An exposed tryptophan sits on a strand of this arsenic resistance transcriptional regulator from Alcanivoracaceae. It shares a patch of surface with a helix bearing a cysteine and two acidic side chains, and with the protein's C-terminal tail.

The target sequence: MNLTVTQLCKCLADESRLRLMGLMEKEREICVCDLVEAMDAPQSTVSRHLAQLRQCELVVARREGTWMHYRLNPALPEWAIATIDTLLPPAREQLGITPIDTACC

The starting binder, a 118-residue nanobody: ELQLVESGGGLVQAGGSLTVSCAASGFTISTYLMGWSRQAPGKERELVAMILKKGGTNYEDTVKGRFTISRDNAKNTLYLQMNSLKPEDTAMYYCARRLSRATHSLYWGQGTQVTVSG

Computed backbone of the complex, before any changes:
Amino acid sequence: MNLTVTQLCKCLADESRLRLMGLMEKEREICVCDLVEAMDAPQSTVSRHLAQLRQCELVVARREGTWMHYRLNPALPEWAIATIDTLLPPAREQLGITPIDTACC
Amino acid sequence: ELQLVESGGGLVQAGGSLTVSCAASGFTISTYLMGWSRQAPGKERELVAMILKKGGTNYEDTVKGRFTISRDNAKNTLYLQMNSLKPEDTAMYYCARRLSRATHSLYWGQGTQVTVSG
């Protein structure tokens, strides 16, 4: 993994990418369908932002048939995880979002 | 007792249309992600359409533009309108309810057969 500080900052410098990151529970996988519903945006738009996050290595994808699942990348370096852990709570507050509850529905 | 009962399947010519229905009991369909899965002979079951709790819909690429999922919350009934049917749409069609977001696990009914002849 060759993620640089600059690359991380560039990837996080977007409201839509921050919203998507903020909607994901740490250590849990979630369907694109639930992310699309929470973003209140077209699926193609959400998928493009998820692809950008995947290119930055901030999320990983798993295909199950025609369904895509995403999670925060557990293989990130400790400094990157700590940075994200510090940034997401204030981002969630400023954006008015909470992580999607994966234990239900 | 949770039940999903599909109906409305049958034989239809290629290019034709058909609507299948699913009567749900034991739960309220608007509080769950609901969908339609299908299983063709020799193939895995696949979810082809879904309707989210807030009413958003999603479709598998091969049915997009031809199939429409909808629900009637007053009747607790899920529908799949299938237009421009093709022989490859031949399958057992199952009403589905999501069990968990984490696993995307589904509960299925008994199914209704749709057969499309050329």

Residues are numbered sequentially along each chain, with no antibody numbering scheme. All structures and binding effects here were inferred by computation, and none was measured.

At the start, the binder's CDR2 loop lay against target C33, E37 and Q43, while CDR3 met D34 and the tail. Both loops touched the tryptophan, W67. Each change was made on the best design so far and kept only if predicted binding improved.

## Design 1: K54Y

Binder K54, in CDR2, rested against target E37 and hydrogen-bonded to it through its own backbone. Taken alone, the K54Y variant was predicted to bind far less tightly than the starting design.

No reliable pose emerged, so its contacts were unknown. Tyrosine can make the same backbone bond, which suggests that the problem was the ring's bulk or the loss of a positive charge beside the glutamate.

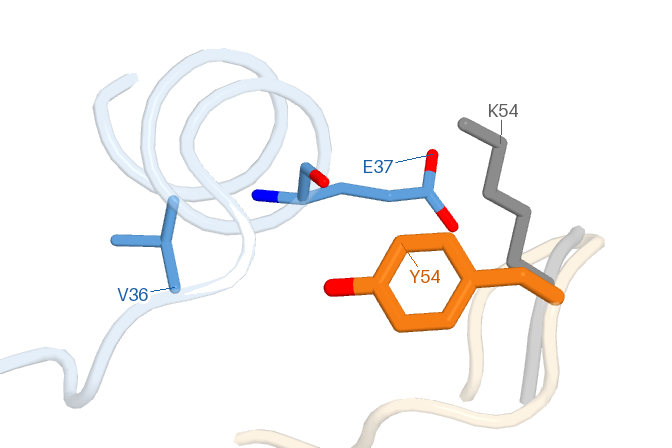
K54Y laid onto the earlier pose near target V36 and E37, with the old side chain gray, the new one orange and target residues blue. Dashes in these pictures mark polar contacts in a single prediction; the description keeps to bonds found in a majority of the models.

## Design 2: R101Y

Binder R101, in CDR3, formed a salt bridge with target D34. It also lay against I100, T102 and C105 in the tail and hydrogen-bonded to the backbones of D101 and C104. Against the target, R101Y made for a far worse predicted binder.

The variant could not be placed with confidence. Arginine's long, charged side chain probably tied the helix and tail together in a way that a neutral ring could not.

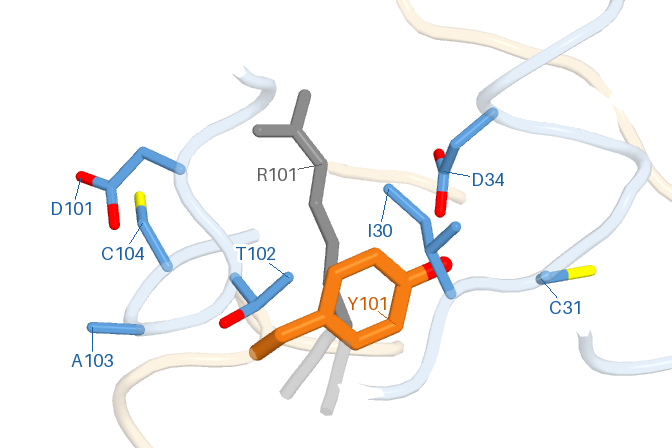
R101Y laid onto the earlier pose, with target residues including D34, D101, T102 and C104.

## Design 3: G56N

Binder G56, in CDR2, had no steady contact with the target. When G56N was introduced, predicted binding improved, making this the best design so far.

The asparagine settled against target E37, and elsewhere binder L33 gained a backbone-to-backbone hydrogen bond with target C105. A side chain here apparently reached surface that glycine had left uncovered.

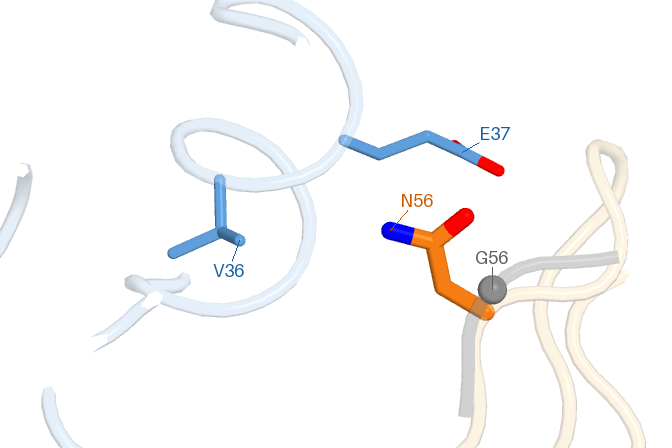
G56N beside target V36 and E37.

## Design 4: A102T

Binder A102, in CDR3, touched target T102, and their backbones shared a hydrogen bond. The A102T variant was compared with the G56N design, and its computed binding was judged far worse.

No trustworthy pose was found. Threonine branches right next to the backbone, so it may have crowded the close pairing of the two chains.

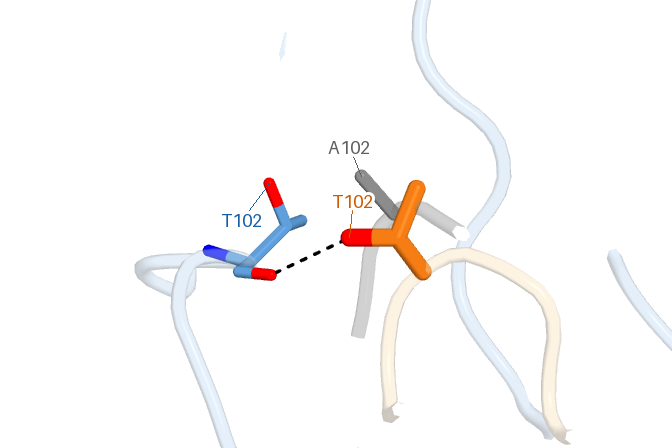
The binder's A102T change beside target T102.

## Design 5: A102N

The same alanine, paired with target T102, next became asparagine. On its own, A102N was expected to bind far less tightly than the best design so far.

Its placement was also uncertain. Asparagine branches farther out than threonine, so the simpler explanation for both results is that this position had little tolerance for a larger, more polar side chain.

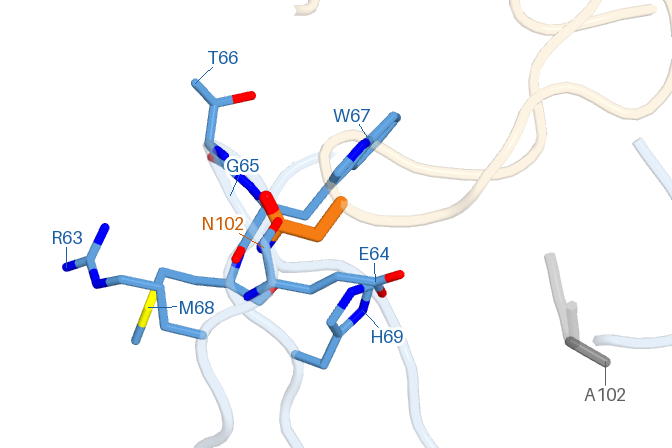
A102N laid onto the earlier pose, with target residues R63 through H69.

## Design 6: H104S

Binder H104, in CDR3, leaned on H69 in a target strand. Swapping it for serine made for a much weaker binder in the prediction.

There was no dependable pose to inspect. Serine is probably too short to reach across to H69, and it lacks the flat face that histidine can offer another ring.

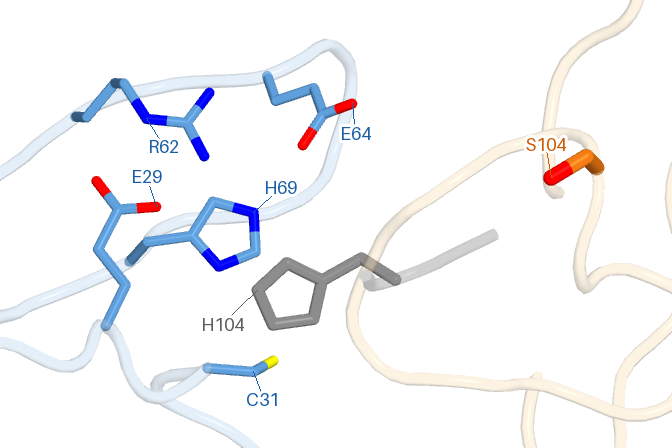
H104S laid onto the earlier pose, with target residues including C31, E64 and H69.

## Design 7: L99K

Binder L99, in CDR3, only grazed target C105. When L99K was introduced into the best design so far, predicted binding declined steeply.

The complex had no well-defined arrangement, and so slight a contact does not explain the drop. Leucine may have helped to hold the loop in shape.

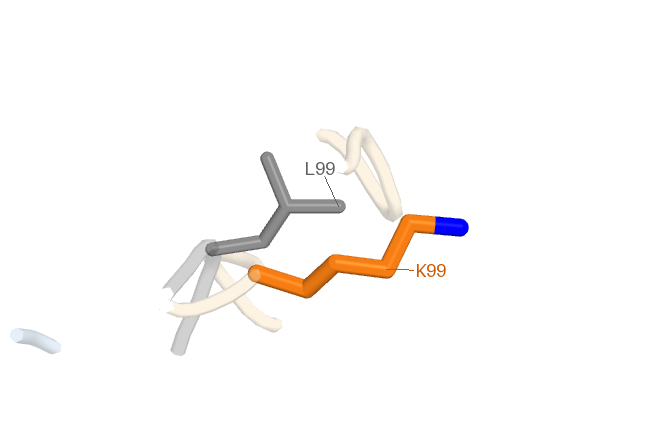
L99K laid onto the earlier pose, with no target residue close enough to draw.

## Design 8: L33D

Binder L33, in CDR1, lay against target W67 and shared a backbone hydrogen bond with C105. The L33D variant was weighed against the best design so far, and its modelled binding was far worse.

No convincing pose resulted. Aspartate would put a negative charge beside a greasy ring and near target D34, likely trading hydrophobic contact for repulsion and the cost of shedding water.

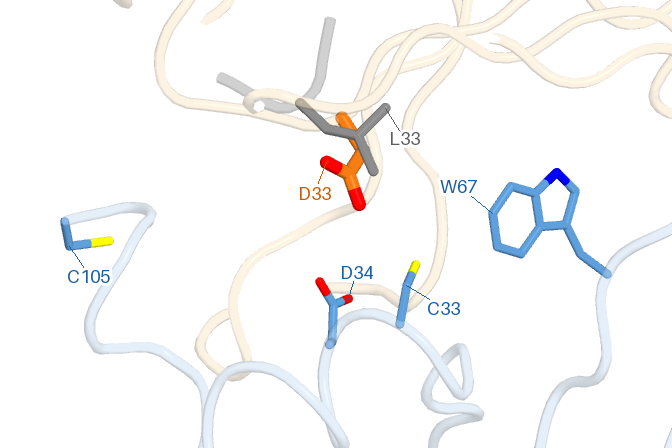
L33D with target C33, D34, W67 and C105.

## Design 9: S100E

Binder S100, in CDR3, brushed the target's tail from T102 to C105. Taken alone, S100E was predicted to bind much less tightly than the best design so far.

Its contacts could not be established. Glutamate may have been too long for the space beside the tail, or its charge may have been unwelcome at an already acidic site.

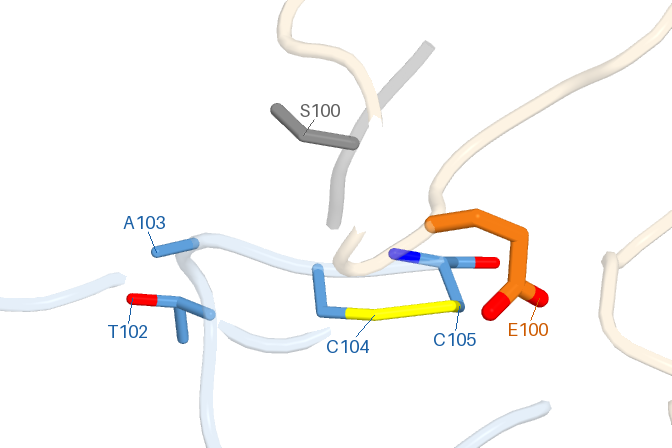
S100E laid onto the earlier pose beside target T102, A103, C104 and C105.

## Design 10: Y32F

Binder Y32, in CDR1, sat against target C105. Y32F, which removes only the hydroxyl, made for an essentially unchanged predicted binder and was not carried forward.

Phenylalanine kept the contact with C105, suggesting that the hydroxyl contributed little.

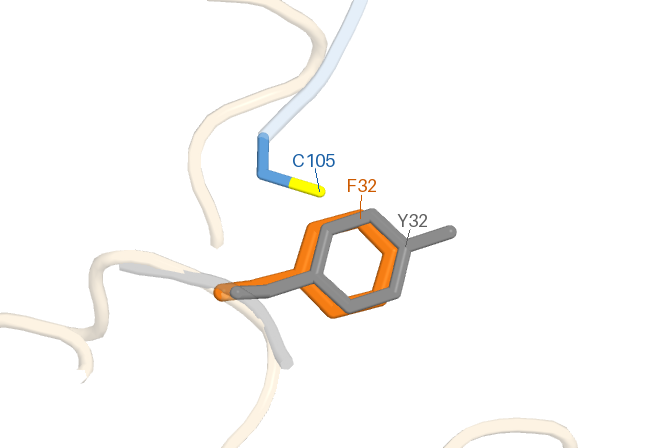
Y32F beside target C105.

## Design 11: Y32M

Y32M replaced that same ring beside target C105 with a flexible, sulfur-containing chain. When it was introduced into the best design so far, computed binding declined.

Methionine still touched C105, but the backbone bond between binder L33 and C105 disappeared. An aromatic ring, whether tyrosine or phenylalanine, may have steadied this stretch of CDR1 better than methionine could.

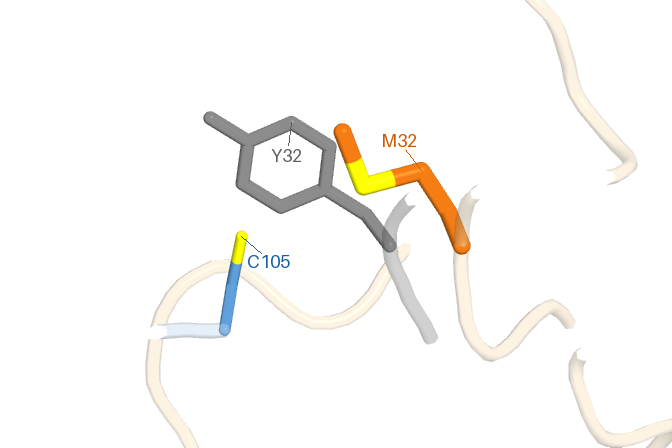
Y32M beside target C105.

## Design 12: R98G

Binder R98, in CDR3, made a second salt bridge to target D34 and a hydrogen bond to the backbone of C105. Set against the best design so far, R98G was judged far worse in predicted binding.

The variant had no reliable pose. Glycine cannot form the salt bridge and may also have loosened the loop. Together with R101Y, this suggests that D34 was best served by both arginines.

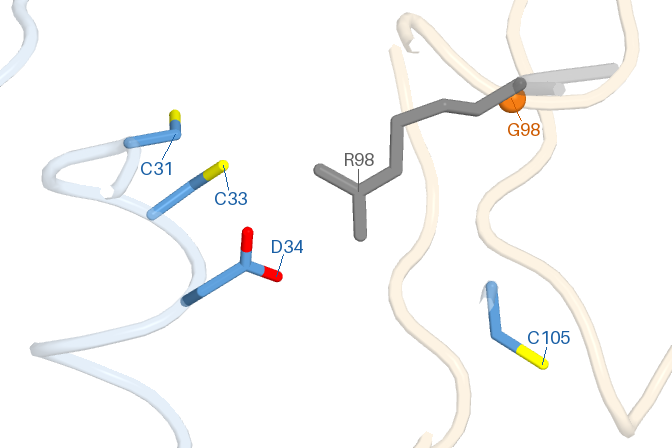
R98G laid onto the earlier pose near target C31, C33, D34 and C105.

## Design 13: T31Y

Binder T31, in CDR1, made only glancing contact with target C105. By itself, T31Y was expected to bind far less tightly than the best design so far.

The binder's position became uncertain, and the old contact offers no clear explanation for such a large effect.

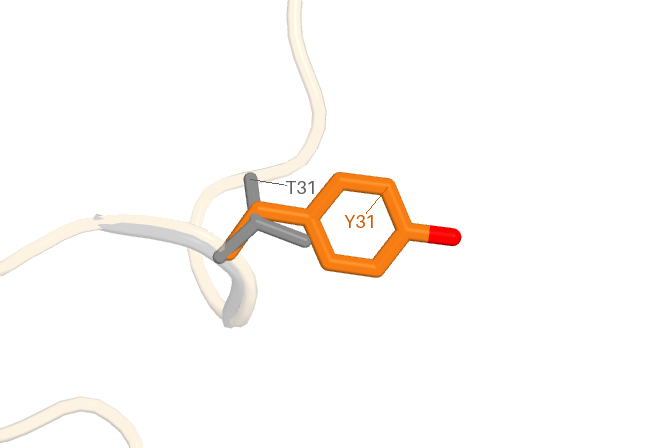
T31Y laid onto the earlier pose, with no target residue near enough to draw.

## Design 14: T31W

The same threonine, at the fringe of target C105, next became tryptophan. Against the target, T31W made for a far worse modelled binder.

Again no pose could be trusted. With both large rings faring badly, one possibility is that bulk here disturbed the shape of CDR1 itself.

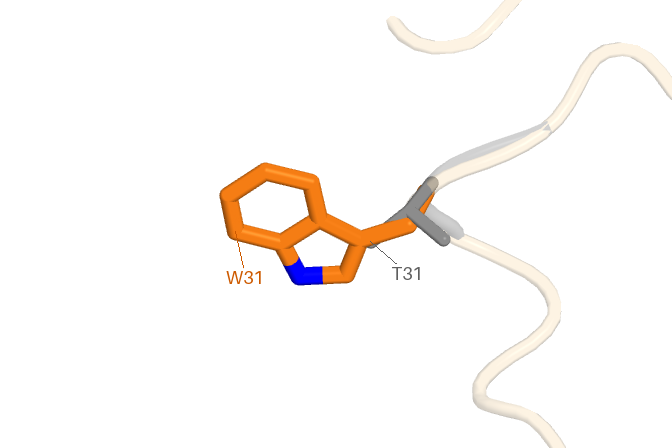
T31W laid onto the earlier pose, with no target residue within drawing range.

## Design 15: M50Y

Binder M50, in CDR2, nestled against target C33 and W67. When M50Y was introduced, predicted binding improved, and the change joined G56N in the best design so far.

Tyrosine kept both contacts, and binder H104 regained a contact with W67 that it had made at the start. A broad, rigid ring probably fitted the cysteine and tryptophan more snugly than flexible methionine did.

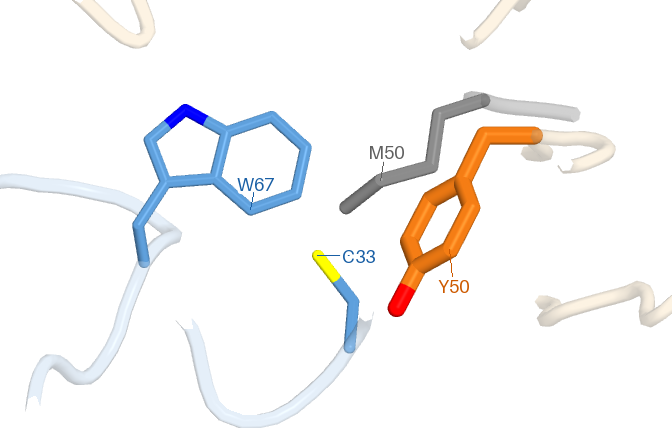
M50Y with target C33 and W67.

## Design 16: N58M

Binder N58, in CDR2, hydrogen-bonded to target Q43. The N58M variant was compared with the G56N/M50Y design, and its predicted binding was judged worse.

Methionine touched target C33 and Q43, but the hydrogen bond was gone. Elsewhere, binder L33 gained contact with C33, binder L47 gained a backbone hydrogen bond to T66, and binder K53 lost contact with C105. The added contacts apparently did not make up for losing a polar partner for the glutamine.

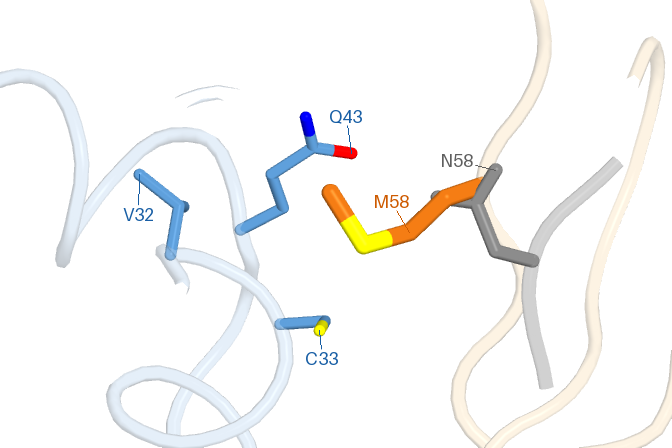
N58M with target V32, C33 and Q43.

## Design 17: N56Y

Binder N56, introduced earlier, rested against target E37. With N56Y as the only new change, the variant was predicted to bind more tightly than the best design so far, and it was kept.

Tyrosine lay across target V36, D40, A41 and P42, hydrogen-bonding to D40 and to the backbones of D40 and A41. Binder L33, L47 and L52 gained contacts with target C33, T66 and V36 respectively, while binder K53 lost C105. The gain probably came from reach, with the ring covering a nonpolar patch while offering its hydroxyl to the loop beyond the helix.

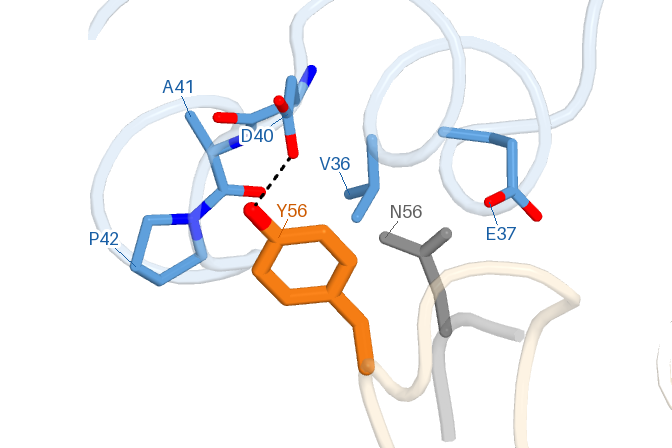
N56Y with target V36, E37, D40, A41 and P42.

## What the predictions favor

The best design overall carried M50Y/G56Y relative to the start. Its predicted binding was far better, and its interface was modelled with moderate confidence.

Its sequence: ELQLVESGGGLVQAGGSLTVSCAASGFTISTYLMGWSRQAPGKERELVAYILKKGYTNYEDTVKGRFTISRDNAKNTLYLQMNSLKPEDTAMYYCARRLSRATHSLYWGQGTQVTVSG

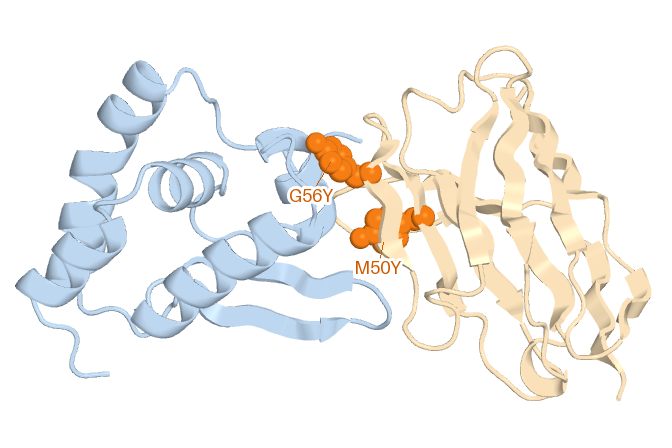
The whole final complex, with the target pale blue, the binder pale orange and the side chains that differ from the start as orange spheres.

The predictions favor tyrosine at two CDR2 positions. At binder position 50, the ring joins L33 in covering target C33 and W67. At 56, it combines nonpolar contact with hydrogen bonds around target V36 and D40 through P42.

Facing the acidic helix, they favor positive side chains: binder R98 and R101 for target D34, and K54 beside E37. They also favor a hydrogen-bonding asparagine at binder position 58 for target Q43, histidine at 104 against H69, a small alanine at 102 against the tail, and an aromatic ring at 32.

The binder changes to avoid are removing those positive charges, adding acids at 33 or 100, putting lysine at 99 or methionine at 32 or 58, and enlarging 31 or 102. Light contact did not make a position safe to change here, since T31, L99 and S100 hardly met the target, yet every replacement tried for them sharply weakened predicted binding.